Designing a minibinder against a Myxococcia ferredoxin

How can a small helical protein grip a surface that mixes acidic side chains, a run of basic ones and a few exposed nonpolar groups? That is the problem at this site on a ferredoxin from Myxococcia, and an 81-residue minibinder takes it on. All structures and binding outcomes here come from a model that predicts structure, and none is measured.

Target sequence: MPEWIFYANSSDLAEGGSLCRKFEDEEIAVFRVEGNVYAIENQCPHMGAPLSEGTLEGTTVLCPWHNARFNLHVGSVTSKINCRAALIYTIREVDGVIELEWPPKRRRPRNSH

Starting binder sequence: SNDYYSDEEYLELTKEDIKQYELMLEEYKNSPLNEEAEEAYQEYVDAYERNKAKGKVDVKEMRRLKMKFFDIIWEAHRLAQ

The binder meets the target with its N-terminal loop and helices 1 and 3. Each variant is compared with the baseline, the best design so far, which at first is the starting binder. Mutations are always in the binder.

1. What follows from D7E and M67Q, when Asp7 in helix 1 has no steady partner and Met67 in helix 3 packs on target Asp25 and Glu27? The pair is predicted to destabilize the complex severely. No reliable binding mode emerges. Glutamine may be a poor substitute for methionine's nonpolar packing, though the two mutations are not tested apart.

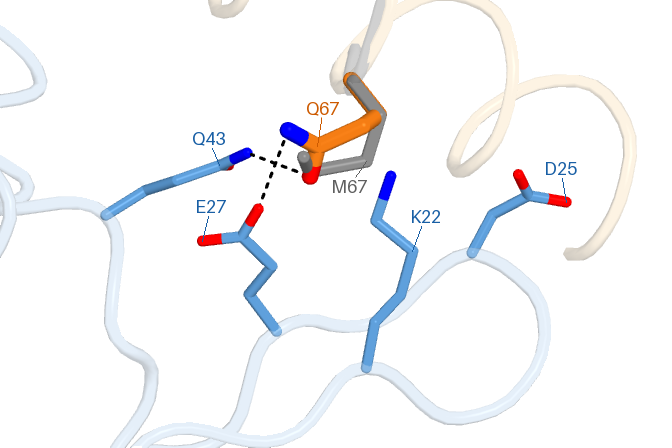
M67Q beside target Lys22, Asp25, Glu27 and Gln43, with the old side chain gray, the new one orange and target residues blue. Throughout, dashed lines are the polar contacts of just the one model drawn; the description keeps to bonds found in a majority of the models.

2. In helix 3, Lys66 forms a salt bridge with target Glu41, and His77 packs on and hydrogen-bonds to target Trp65. How do K66L and H77F fare? Strong destabilization is predicted, and the binder's placement becomes uncertain. Both replacements are nonpolar and cannot make the original polar bonds, which may be the cost.

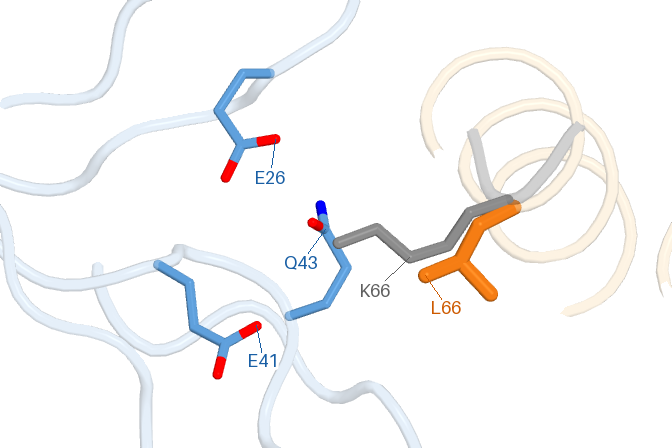
K66L with target Glu26, Glu41 and Gln43.

3. What about Q20E with M67R, given that Gln20 in helix 1 hydrogen-bonds to the backbone of target His46 and Met67 lies against target Asp25 and Glu27? They are predicted to destabilize the complex greatly, leaving no trustworthy arrangement. Arginine looks suited to those acids, but position 67 may need nonpolar packing more than charge. Glutamate at 20 also lacks glutamine's side-chain hydrogen-bond donor.

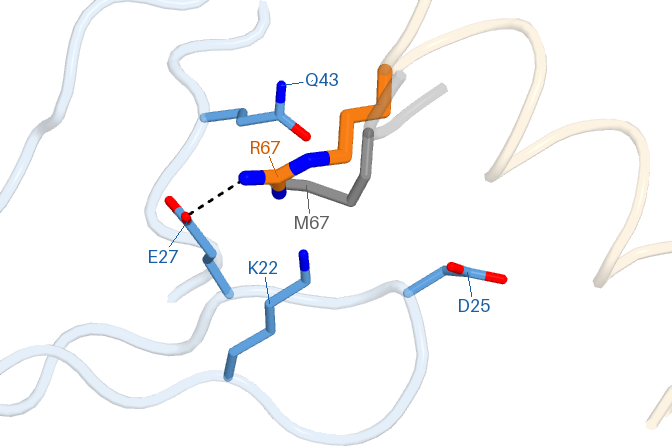
M67R with target Lys22, Asp25, Glu27 and Gln43.

4. Arg64 in helix 3 rests on target Asp25, while Lys66 pairs with target Glu41. What do R64A and K66I do? The prediction is a much less stable complex, with no dependable docking. Removing two positive charges beside an acidic patch plausibly weakens the attraction.

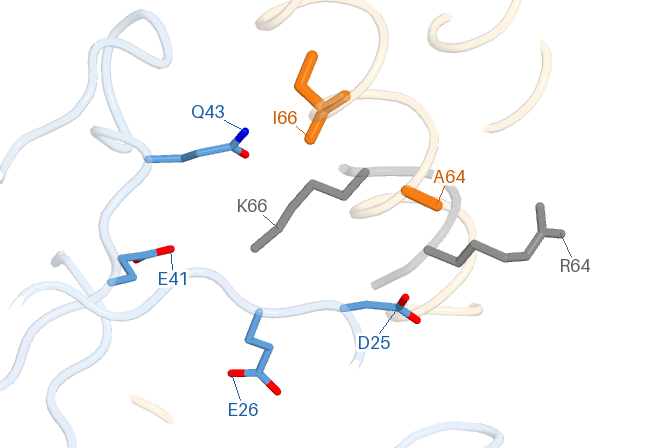
K66I and R64A with target Asp25, Glu26, Glu41 and Gln43.

5. How does helix 1 respond to Y10K and M24R, where Tyr10 packs on target Arg106 and Met24 on target Met47? This variant is predicted to destabilize the complex badly, and the binder finds no convincing position. Lysine could repel the target arginine, and a charged group is probably a poor partner for the target methionine.

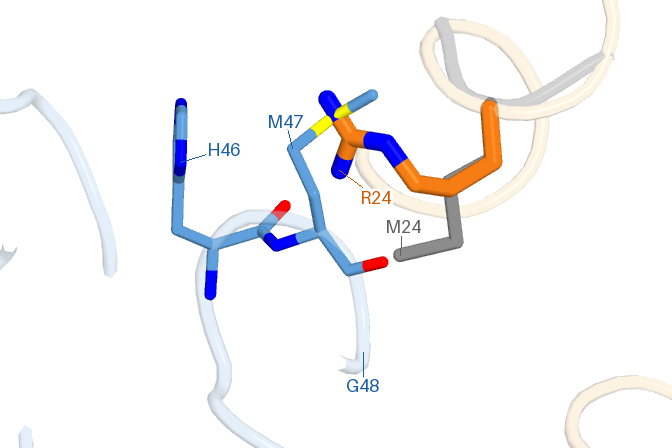
M24R with target His46, Met47 and Gly48.

6. In helix 3, Lys60 only grazes target Glu24, and Phe70 packs on target Gln43 and Gly48. What is the effect of K60E and F70Y? A large loss of stability is predicted, and the docking is unresolved. The new acid may be repelled by the target's acidic loop, or tyrosine's hydroxyl may not fit.

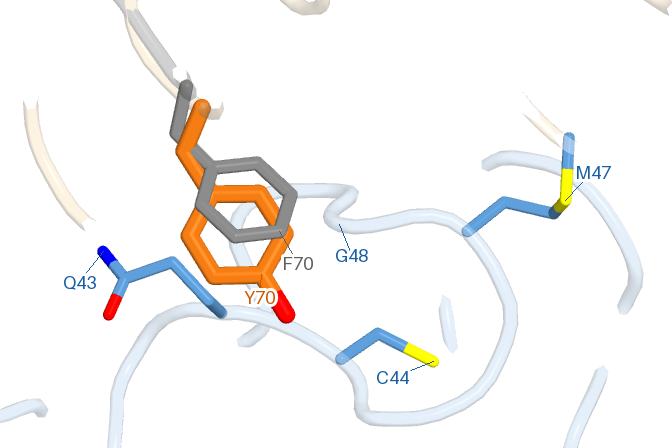
F70Y with target Gln43, Cys44, Met47 and Gly48.

7. What happens when Q20F and K66W put aromatic rings in place of Gln20, bonded to the backbone of target His46, and Lys66, paired with target Glu41? The complex is predicted to be heavily destabilized, with no credible binding mode. Neither ring can reproduce the original interaction, and their bulk may add to the problem.

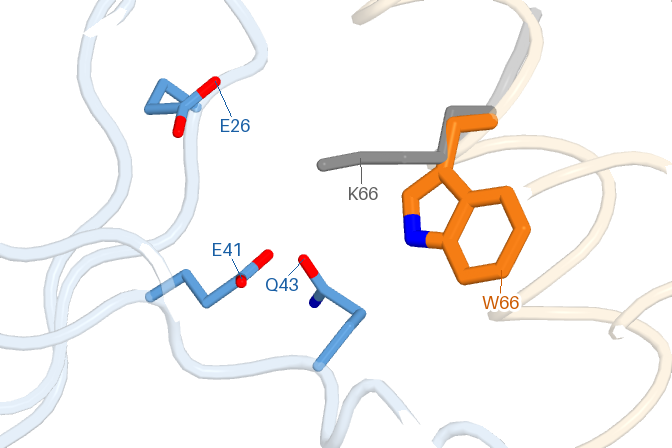
K66W with target Glu26, Glu41 and Gln43.

8. Leu13 in helix 1 packs on target Arg84, and Arg64 on target Asp25. How do L13I and R64L compare? They are predicted to destabilize the complex. Both new residues keep those partners, and binder Asp71 gains a salt bridge to target Lys22, but the binder's N-terminal loop loses contacts with target Arg107 and Arg108. The missing charge at 64 may contribute, as may isoleucine's lower helix propensity.

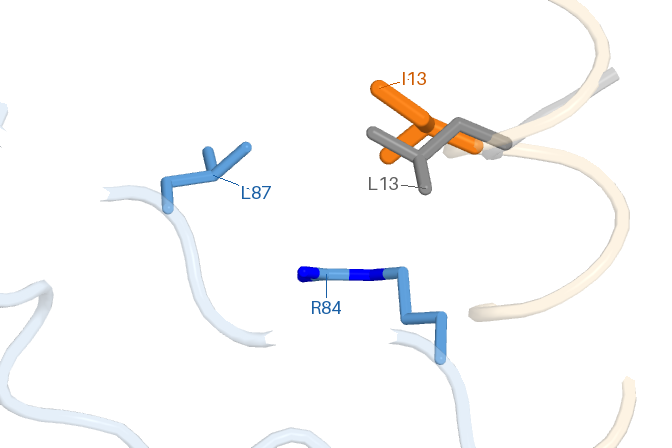
L13I with target Arg84 and Leu87.

9. What comes of D7T and Y10P, with Asp7 lacking a steady partner and Tyr10 lying on target Arg106? Marked destabilization is predicted, and the binder cannot be placed reliably. Proline removes the aromatic ring and a backbone hydrogen-bond donor, so it may distort the start of helix 1.

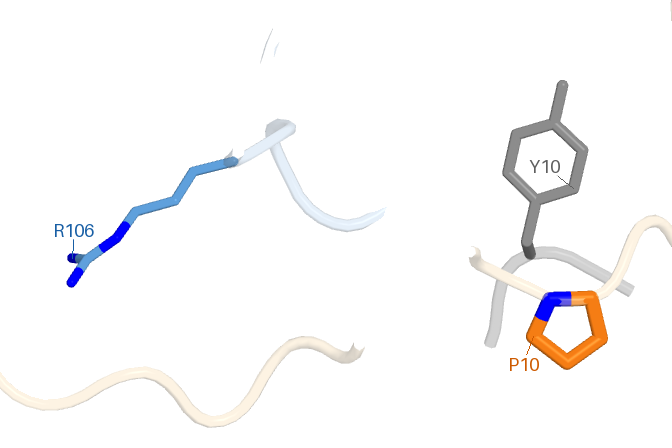
Y10P with target Arg106.

10. Leu13 touches target Arg84, while Trp74 in helix 3 packs on target Glu27, Gln43, Pro50 and Trp65 and hydrogen-bonds to the backbone of target Gly48. What do L13R and W74R bring? Together they are predicted to stabilize the complex, and this variant becomes the baseline. Arg74 keeps the contacts with target Gly48, Pro50 and Trp65, adding a salt bridge to target Glu27 and a hydrogen bond to the backbone of target Asn42. Arg13 packs on target Arg84 despite their like charges. The gain plausibly comes from Arg74, whose long chain packs while its tip pairs with an acid, but neither mutation is isolated.

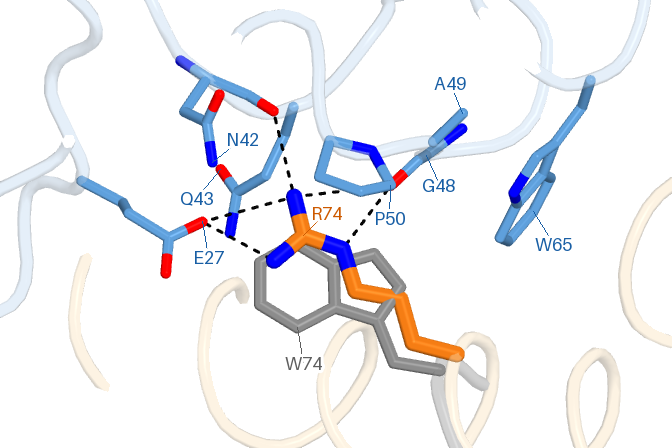
W74R with target Glu27, Asn42, Gln43, Gly48, Pro50 and Trp65.

11. How do N2Y and H77G fare, when Asn2 in the N-terminal loop just brushes target Arg107 and His77 packs on and bonds to target Trp65? The variant is predicted to destabilize the complex. Tyr2 packs on target Arg107, but Gly77 hardly reaches target Trp65. New contacts from binder Tyr28, Arg78 and Gln81 apparently do not compensate, and glycine may also loosen helix 3.

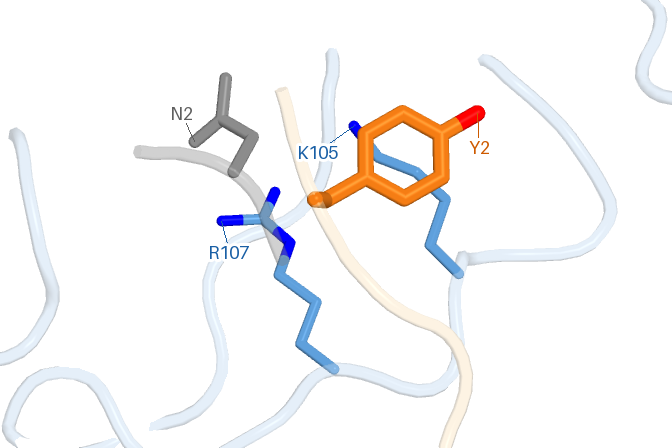
N2Y with target Lys105 and Arg107.

12. In helix 1, Asp7 now skims target Arg106, and binder Glu27 packs on target Met47. What do D7E and E27N do? Predicted stability is essentially unchanged, and the baseline stays. Glu7 has no steady partner, Asn27 still packs on target Met47, and binder Glu9 loses its salt bridge to target Arg108. The apparent tolerance of D7E points toward M67Q as the cause in variant 1, although the baselines differ.

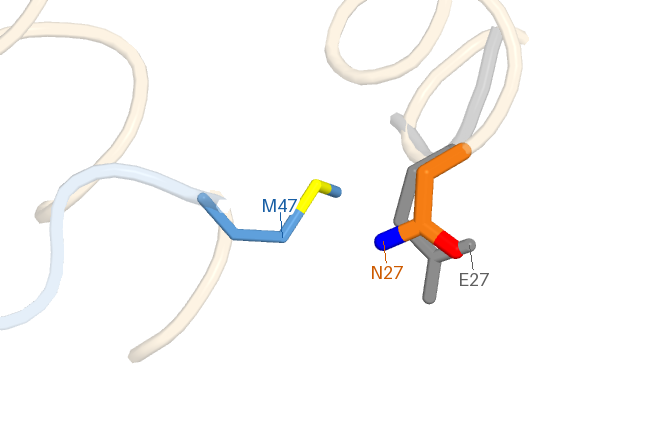
E27N with target Met47.

13. What results from Y10F and Y28K in helix 1, where Tyr10 packs on target Arg106 and Tyr28 lightly touches target Trp65? They are predicted to destabilize the complex sharply. The binder shifts, Phe10 has no steady contact, and Lys28 only grazes target His66. Binder Tyr4 and Tyr5 also lose contacts with the target's basic tail. Tyr10's hydroxyl may help hold this end in place, though Y28K could equally be responsible.

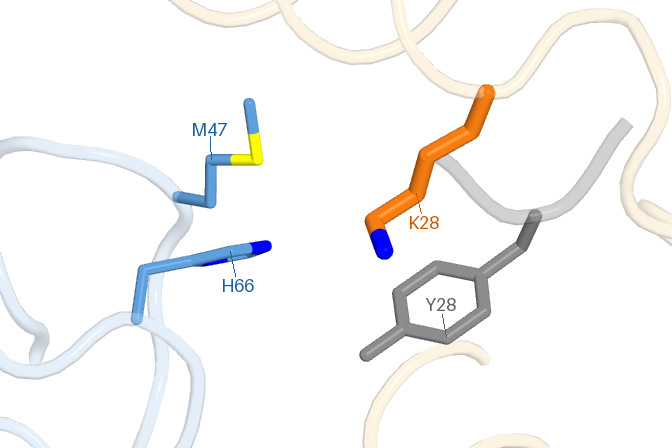
Y28K with target Met47 and His66.

14. Tyr5 in the N-terminal loop lies along target Arg106 through Pro109 and hydrogen-bonds to that stretch's backbone, while Glu75 in helix 3 has no steady partner. What is the effect of Y5F and E75A? Stabilization is predicted, making this the new baseline. Phe5 packs on target Leu87 instead. Binder Tyr4 gains packing on target Leu87 and Pro104 and a hydrogen bond to the backbone of target Ile88. This more nonpolar seat may suit the loop better. Ala75 makes no steady contact, but could help by favoring the helix or removing a negative charge.

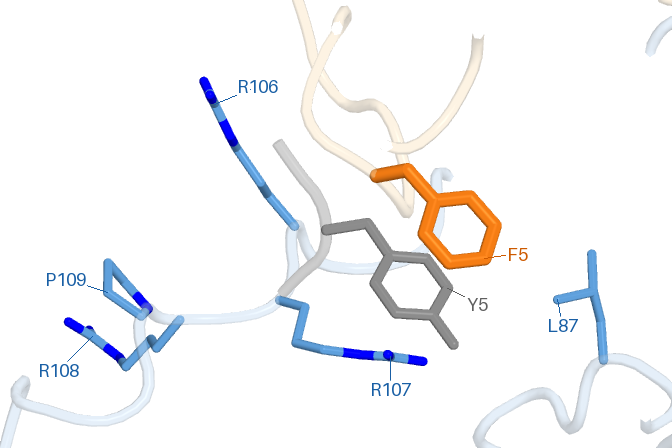
Y5F with target Leu87, Arg106, Arg107, Arg108 and Pro109.

15. What happens when D17E lengthens the helix 1 acid paired with target Arg84 and E27D shortens the one packed on target Met47? The complex is predicted to become far less stable. Glu17 keeps the salt bridge, Asp27 scarcely touches target Met47, and binder Lys66 leaves target Glu26 to sit near target Arg84. These changes do not readily explain so large an effect, especially as the similarly short asparagine is tolerated at 27.

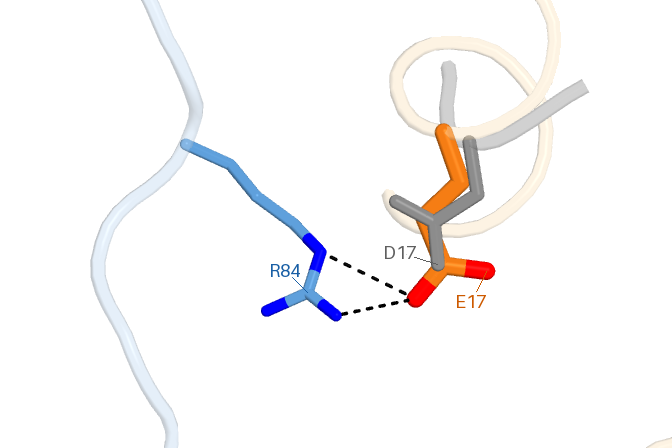
D17E with target Arg84.

16. Met24 packs on target Met47, and Arg64 now makes only glancing contact with target Asp25. How do M24F and R64E perform? They are predicted to destabilize the complex profoundly, and no reliable docking remains. A rigid ring may fit less well than flexible methionine, and Glu64 would bring negative charge toward the target's acidic loop.

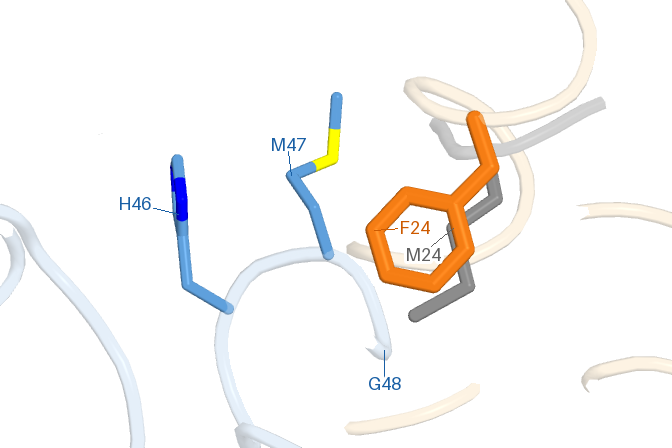
M24F with target His46, Met47 and Gly48.

17. What about L25I and F70H, given that Leu25 in helix 1 has no steady target contact and Phe70 packs on target Gln43 and Gly48? This pair is predicted to stabilize the complex and is carried forward. Ile25 stays off the interface, and His70 packs only on target Gln43. Binder Lys66 leaves target Glu26 for the vicinity of target Arg84, so that salt bridge seems dispensable. A smaller polar ring may suit the glutamine, but the contacts offer no clear explanation.

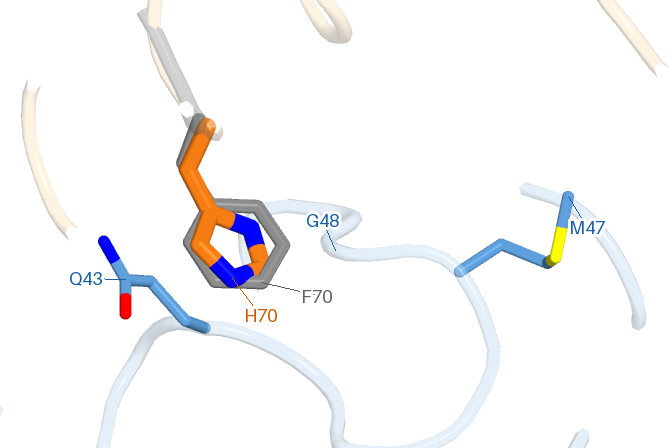
F70H with target Gln43, Met47 and Gly48.

18. Glu9 in helix 1 now forms a salt bridge with target Arg106, and Arg64 sits at the edge of target Asp25. What do E9Q and R64E do? A steep fall in stability is predicted. Gln9 loses the bridge and just brushes target Pro109, while Glu64 lies close to the like charge of target Asp25. Binder Tyr4 also loses its packing on target Leu87, and binder Arg63 on target Trp102. Lost attraction and added repulsion probably combine.

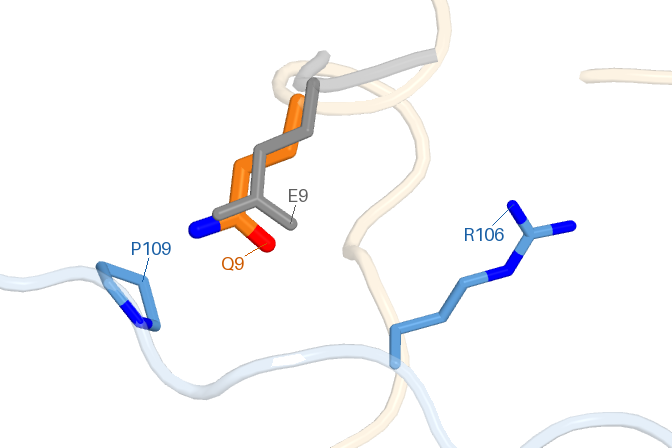
E9Q with target Arg106 and Pro109.

The best design overall is variant 17, which carries Y5F, L13R, L25I, F70H, W74R and E75A. It is predicted to form a far more stable complex than the starting binder, with a confidently modelled interface.

Final binder sequence: SNDYFSDEEYLERTKEDIKQYELMIEEYKNSPLNEEAEEAYQEYVDAYERNKAKGKVDVKEMRRLKMKFHDIIRAAHRLAQ

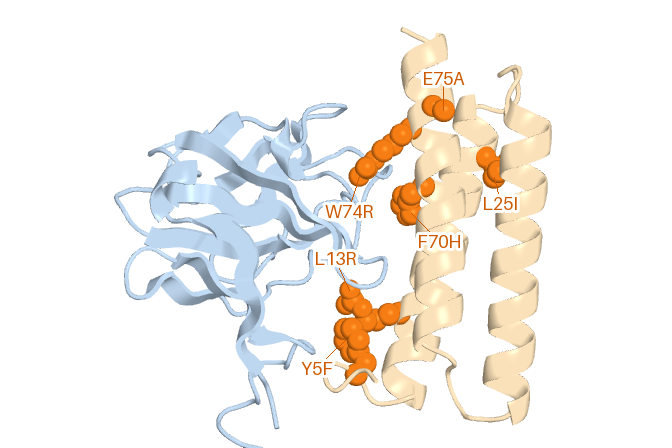
The whole final complex, with the target pale blue, the binder pale orange and side chains that differ from the start as orange spheres.

What does this target want from a binder? Since all mutations come in pairs, preferences at single positions are inferences. In the N-terminal loop, the predictions favor aromatic residues at 4 and 5 against target Leu87. In helix 1, they favor Glu9 and Asp17 facing target Arg106 and Arg84, Gln20 bonding to the backbone of target His46, and flexible, nonpolar Met24 on target Met47. Arginine is accommodated at 13.

In helix 3, they favor Arg63 toward target Glu24 and Glu26, and methionine at 67 to pack along the same acidic stretch. His70 sits on target Gln43, and Arg74 combines packing with a salt bridge to target Glu27. Ile73 and His77 cover target Trp65.

The predictions argue against acids at binder positions 60 and 64, nonpolar replacements for Lys66, and proline or glycine in place of helical contact residues. Every variant that replaces Tyr10, Gln20, Met24, Arg64, Lys66, Met67 or His77 is predicted to destabilize the complex, so these residues are the safest to keep.